# Changing a minibinder against a Sigma 54 modulation protein

Target, the Sigma 54 modulation protein / S30EA ribosomal protein from Planctomycetaceae: MTITFTDRNQLLTHQLKQLCERRLEYALSRFQSMIKSIEFSVSDLNGPRGGIDKACRVRIRHRTGHVIVNHKHEDLAVCISKIAEKASRALSRKRSRSQKFNRTRHTDLIET

Starting minibinder, 71 residues: MTEEEYEEFLRRAKERLRAKYGDEFIAQNEKFARNGGIDEDDEGYIPALDAATDHLFEHGDVEAALAILDQ

Predicted starting complex, target first:
């Protein structure tokens, strides 16, 4: 699965990009046949209070729509892990909705 | 962009969207964003917010991103 990165502040080292790919592949592998593209964006938040200074966003374009996840943290590795967890949860909701709908539609063709 | 600019973007965007969509709709958007991200099929999905936030991450320009919400 191919990930496109938008990293305006050049925050993602090669190792962090590899980590992002590894985490998203692990978290999303069971949905891989339905995923068209993944876009990962990161920005530096130079705030006066220290701590939380990275914002991360992922968009997953899926056969039946897309999922958007955001997370802020001081550590990009933590952002990446949280993004993967949230994305997996959102895709699980999407798949469960689809499976329930397909079972309901087995004898009922009202949709379209 | 600074954290203050990012939070200001979120605050101003939310004000505009509440006027357009109502408080309950925005609350649903925030609920899904907090709990696992936004699916296009979820109640509370807002394409203009999605597009504005993408622009913000790509360019870092709060006013340009907010202008997308006004379209």

The site spans target strands bearing L45, R57, R59 and H66 to K72, and a basic helix bearing R89, R93, K94 and R97. The binder starts with its first and third helices against the strands, while F32 and an acidic loop face the basic helix.

Every structure and binding effect described here is computed, with none measured. Changes are always in the binder, and each mutant is compared with the parent, the best design up to that point.

## G36->Q

G36->Q is predicted to weaken binding. This loop glycine only grazes the target around K86, R89 and A90, and the mutant cannot be placed with confidence. Glutamine may need more room, or a backbone shape the loop lacks.

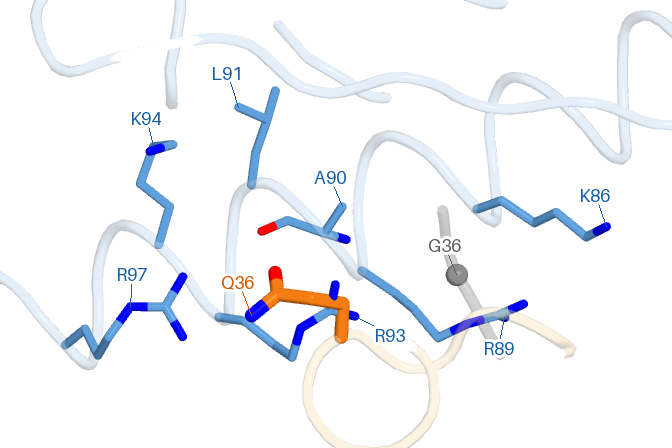
G36->Q laid onto the parent's pose near target K86, R89 and A90, with the old side chain gray, the new one orange and target residues blue. Throughout, dashed lines are the polar contacts of just the one model drawn; the discussion ignores those that don't recur across predictions.

## N35->L, Y45->Q and F57->P

Together, N35->L, Y45->Q and F57->P are predicted to be severely damaging, leaving no reliable pose. In the parent, N35 hydrogen-bonds to the target's R89, Y45 to its H66, and F57 covers target S41 to S43 and A55 to R57. Proline removes that broad ring and could disrupt the third helix, though any of the changes may contribute.

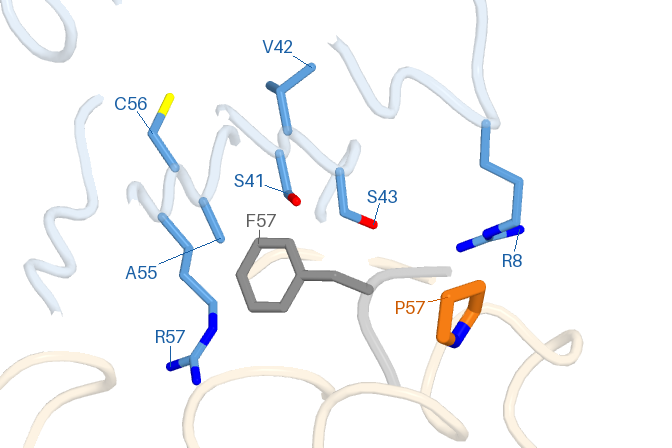
F57->P laid onto the parent's pose beside target S41 to S43 and A55 to R57.

## E3->K and D39->V

The pair E3->K and D39->V is predicted to strengthen binding greatly. E3 packs on target L45 and pairs with target R49, whereas lysine makes only glancing contact. D39 gives up salt bridges to target K94 and R97, and valine rests on target V69, a nonpolar match.

Binder F32 also gains packing on target R89 and A90, although some loop backbone hydrogen bonds disappear. Better packing may outweigh the lost charge pairs, but the credit cannot be divided. This mutant becomes the parent.

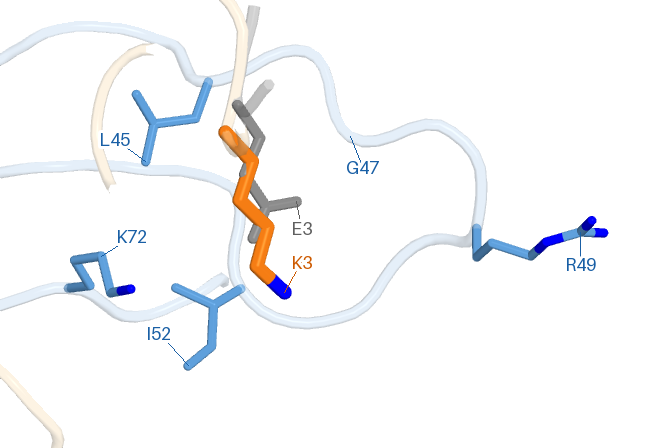
E3->K near target L45, R49 and K72.

## Y6->Q and D50->S

Combining Y6->Q with D50->S is predicted to weaken binding sharply, and no dependable pose emerges. The parent's Y6 lies on target L45, A55 and K72, while D50 pairs with target R57 and R59. Losing the ring, the charge or both could explain the result.

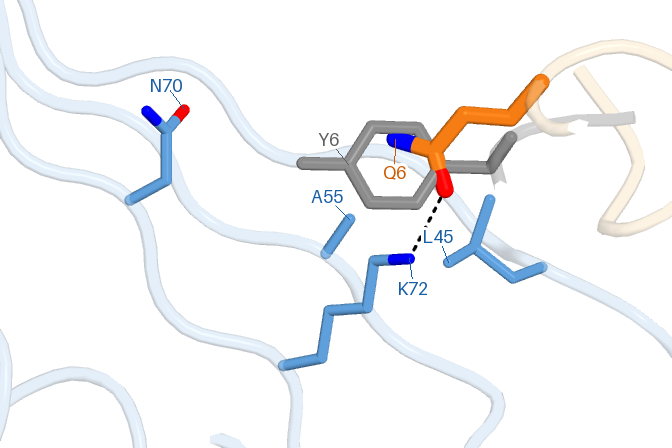
Y6->Q near target L45, A55 and K72.

## E43->S and L56->Y

Heavy damage is predicted for E43->S with L56->Y, and the mutant's placement is uncertain. Serine cannot keep the salt bridge from E43 to target R97. L56, in the third helix, hardly reaches target R8, so any harm from tyrosine might arise within the binder's own fold.

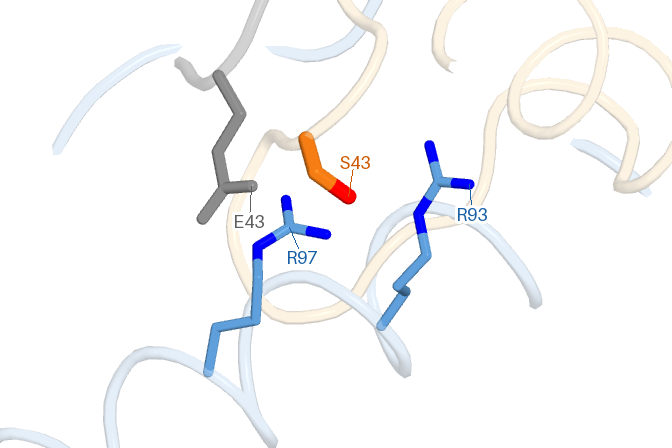
E43->S laid onto the parent's pose beside target R93 and R97.

## Y6->N, E7->R and F32->S

Y6->N, E7->R and F32->S are jointly predicted to be very damaging. Asparagine keeps target L45 but loses A55 and K72. Arginine forfeits E7's salt bridge to target K72, and serine only brushes the target helix that F32 covers. The binder shifts, perhaps because both aromatic supports are gone.

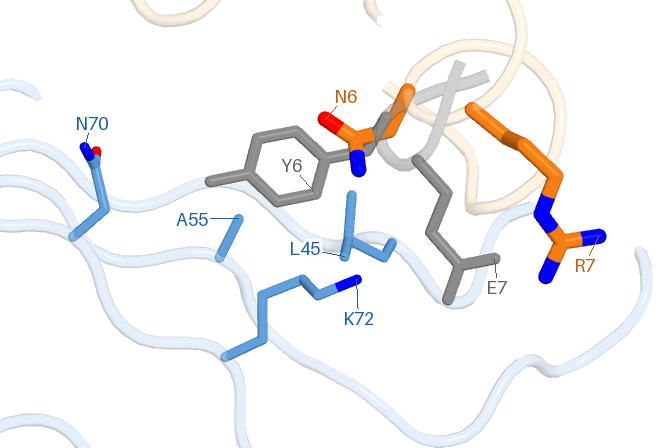
Y6->N and E7->R near target L45, A55 and K72.

## F32->L and V39->D

F32->L with the reversion V39->D is predicted to weaken binding substantially. Leucine scarcely meets target R93, where phenylalanine packs along R89, A90 and R93. Aspartate leaves target V69 for V67 and K94, and the pose moves. Regaining a salt bridge to target K94 apparently does not make up for the losses.

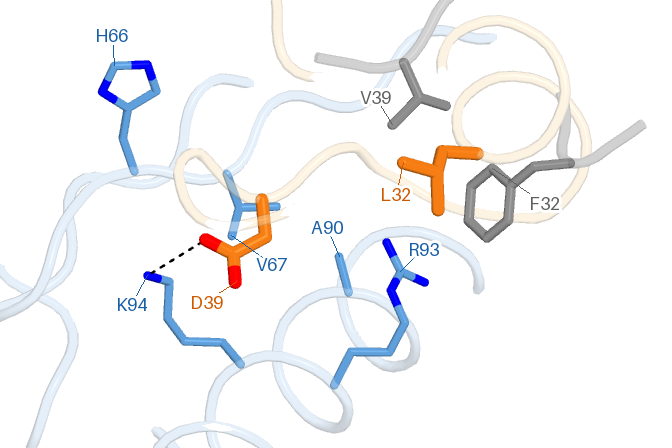
F32->L and V39->D near target V67, A90, R93 and K94, with the parent laid onto the new pose.

## E40->D, D42->N and Y45->E

The prediction for E40->D, D42->N and Y45->E is a large loss of binding, with no trustworthy pose. The parent's loop pairs backbones with target I68 through E40, forms a salt bridge to target K94 through D42, and packs on target H66 through Y45. The changes shorten, neutralize and remove the ring from these residues, respectively, and their effects cannot be separated.

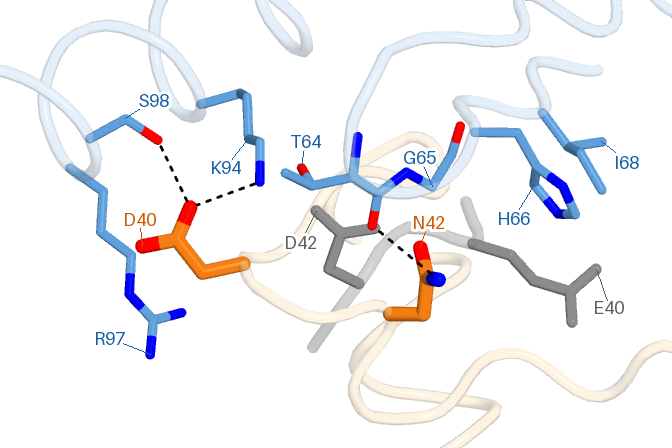
E40->D and D42->N near target H66, I68 and K94.

## N35->E, E40->Q and E58->H

N35->E, E40->Q and E58->H are together predicted to be advantageous. Positions 35 and 58 go from marginal contact to packing on target H71 and T6, respectively. Glutamine has glutamate's length and keeps both its packing and its backbone pairing with target I68, so position 40 seems not to need a charge.

The added packing may offset losses elsewhere, including the salt bridge from binder D50 to target R57. All three changes carry forward.

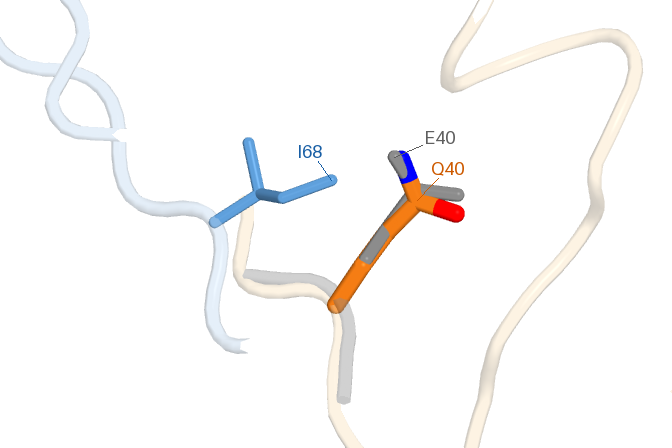
E40->Q beside target I68.

## A33->W

On its own, A33->W is predicted to be damaging. The backbone of A33, in the second helix, hydrogen-bonds to target K86, whereas tryptophan finds no lasting contact. Neighboring F32 slides from target R89 and R93 toward V69 and K86, suggesting that the added bulk displaces it.

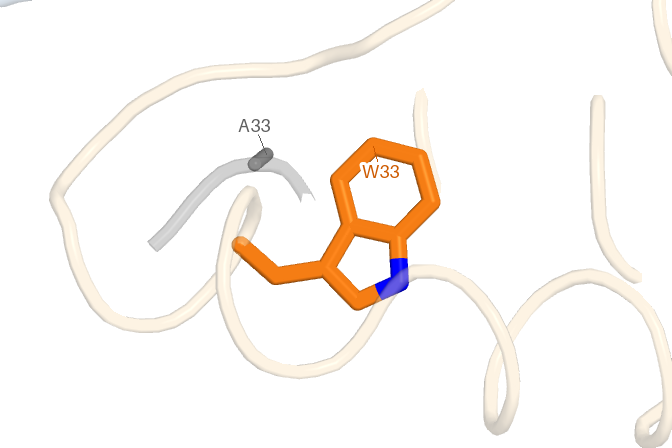
A33->W, with the parent laid onto the new pose and no target residue close enough to draw.

## K3->L

K3->L is predicted to strengthen binding. Lysine contacts target L45 and pairs with target D53, but also sits near the positive target K72. Leucine packs on both L45 and K72, probably benefiting from nonpolar contact without the repulsion.

Elsewhere, binder E35 gains a salt bridge to target K82, and binder E7 loses its own to K72. This mutant is the new parent.

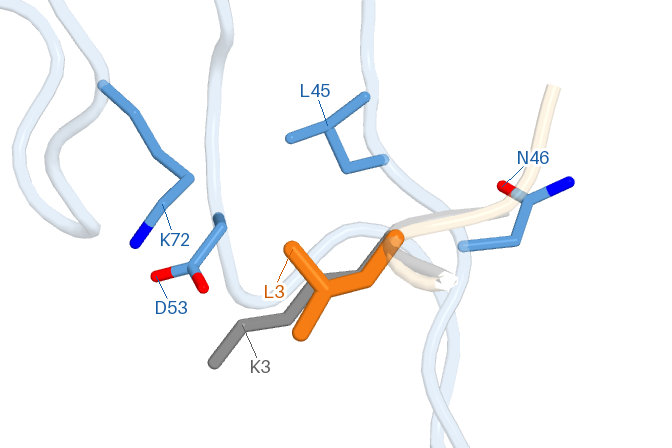
K3->L among target L45, D53 and K72.

## L3->E and D50->S

A steep drop in binding is predicted for L3->E with D50->S. Glutamate trades leucine's packing for a salt bridge to target K72, but lies close to the negative target D53. With both charges nearby, either sign at position 3 may meet repulsion. Serine loses D50's salt bridge to target R59, and the pose shifts. Both mutants carrying D50->S fare poorly, but neither isolates it.

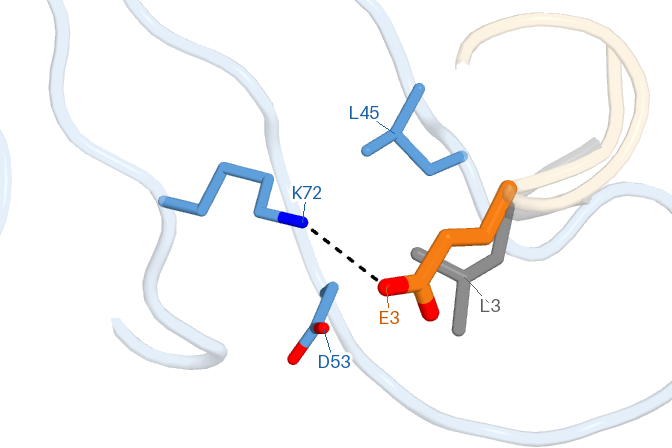
L3->E among target L45, D53 and K72.

## F32->L

Made alone, F32->L is predicted to weaken binding. Leucine keeps packing on target R93 but loses R89 and A90, along with the backbone hydrogen bond to R89. Being nonpolar seems insufficient without the ring's breadth. The larger loss with V39->D hints that valine matters too, although that comparison uses a different parent.

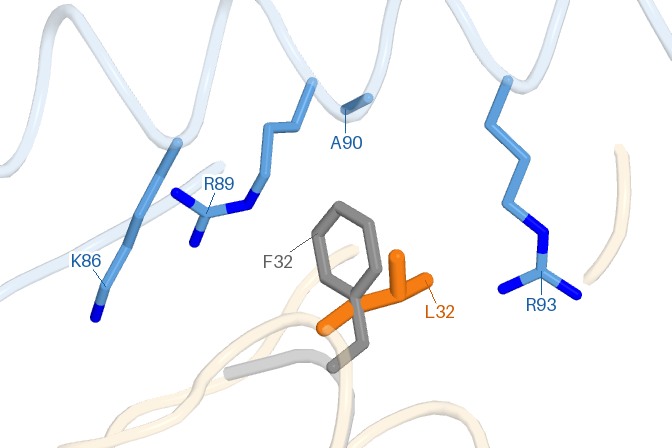
F32->L facing target R89, A90 and R93.

## F32->H and E43->N

F32->H with E43->N is predicted to be damaging. The smaller, more polar histidine ring moves to target K86, abandoning phenylalanine's patch. Asparagine only skims target R97, on which E43 packs, and binder D41 loses its salt bridge to that arginine. Either change could be responsible.

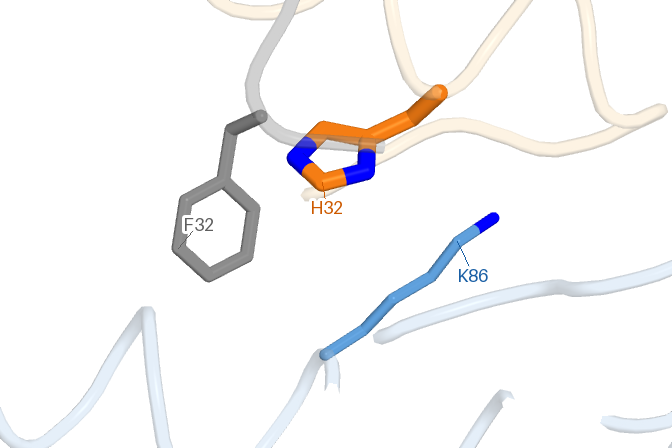
F32->H near target K86, with the parent laid onto the new pose.

## E35->D, Y45->F and F57->L

Though each is conservative, E35->D, Y45->F and F57->L are together predicted to be highly damaging, and the pose becomes uncertain. Aspartate may fall short of target H71 and K82, phenylalanine lacks the hydroxyl of the tyrosine beside target H66, and leucine may cover the strands less fully than F57. Which matters most is unresolved.

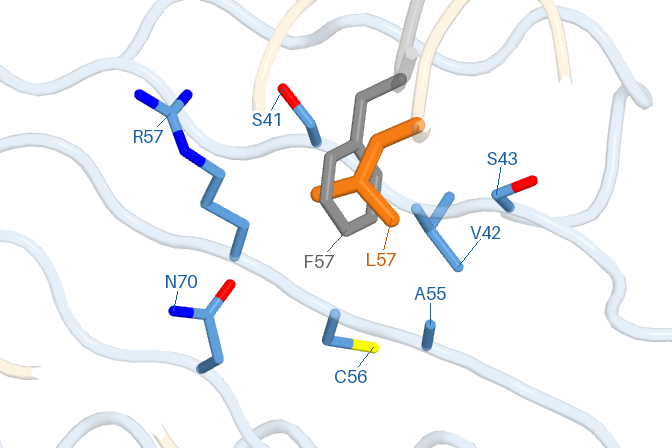
F57->L beside target S41 to S43 and A55 to R57.

## F32->Y and Q40->R

Binding is predicted to weaken greatly with F32->Y and Q40->R. Tyrosine still packs on target R89 and R93 but loses A90 and the backbone hydrogen bond to R89. Arginine gives up Q40's hold on target I68, and the binder shifts. The hydroxyl may fit poorly, or the added positive charge may be unwelcome on this basic surface.

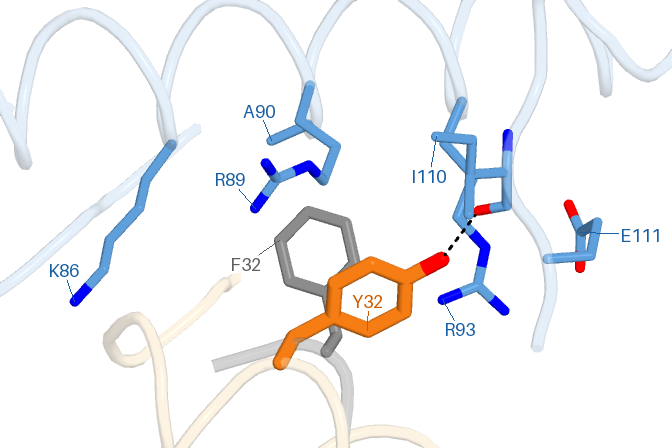
F32->Y facing target R89, A90 and R93.

## The resulting design

The best design overall is the K3->L mutant: MTLEEYEEFLRRAKERLRAKYGDEFIAQNEKFAREGGIVQDDEGYIPALDAATDHLFHHGDVEAALAILDQ

Relative to the start, it carries E3->L, N35->E, D39->V, E40->Q and E58->H. Its interface is modelled with confidence, and its predicted binding is much stronger.

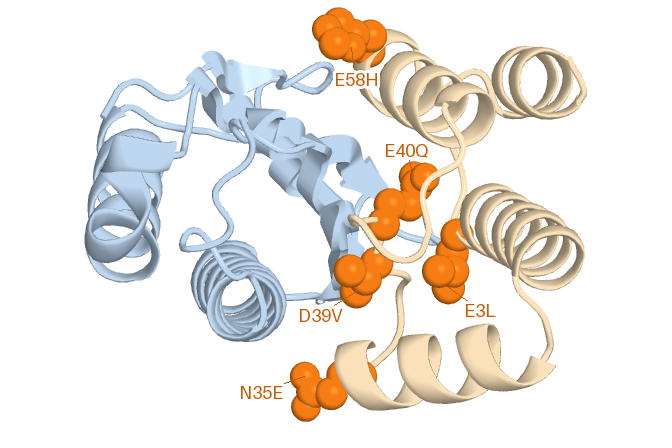
The final complex, with the target pale blue, the binder pale orange and side chains that differ from the start as orange spheres.

## What this target wants

The predictions favor packing spread across the strands and the basic helix. The clearest preferences, from single changes, are for phenylalanine at binder position 32 against target R89, A90 and R93, leucine at position 3 against target L45 and K72, and the small A33 and G36.

Combined changes give less certain support for keeping binder rings Y6 on target L45 and A55, Y45 on target H66, and F57 across the strands. They also favor nonpolar V39 on target V69, Q40 paired through its backbone with target I68, and H58 on target T6.

Acidic side chains suit particular spots: binder E35 meets target K82, D41 meets R93 and R97, D42 meets K94, D50 meets R59, and D54 meets R57. Yet salt bridges alone are a poor guide, since some disappear as predicted binding improves. The predictions argue against charge at position 3, bulk at positions 33 and 36, and giving up aromatic packing or the loop's backbone pairing with the target strand.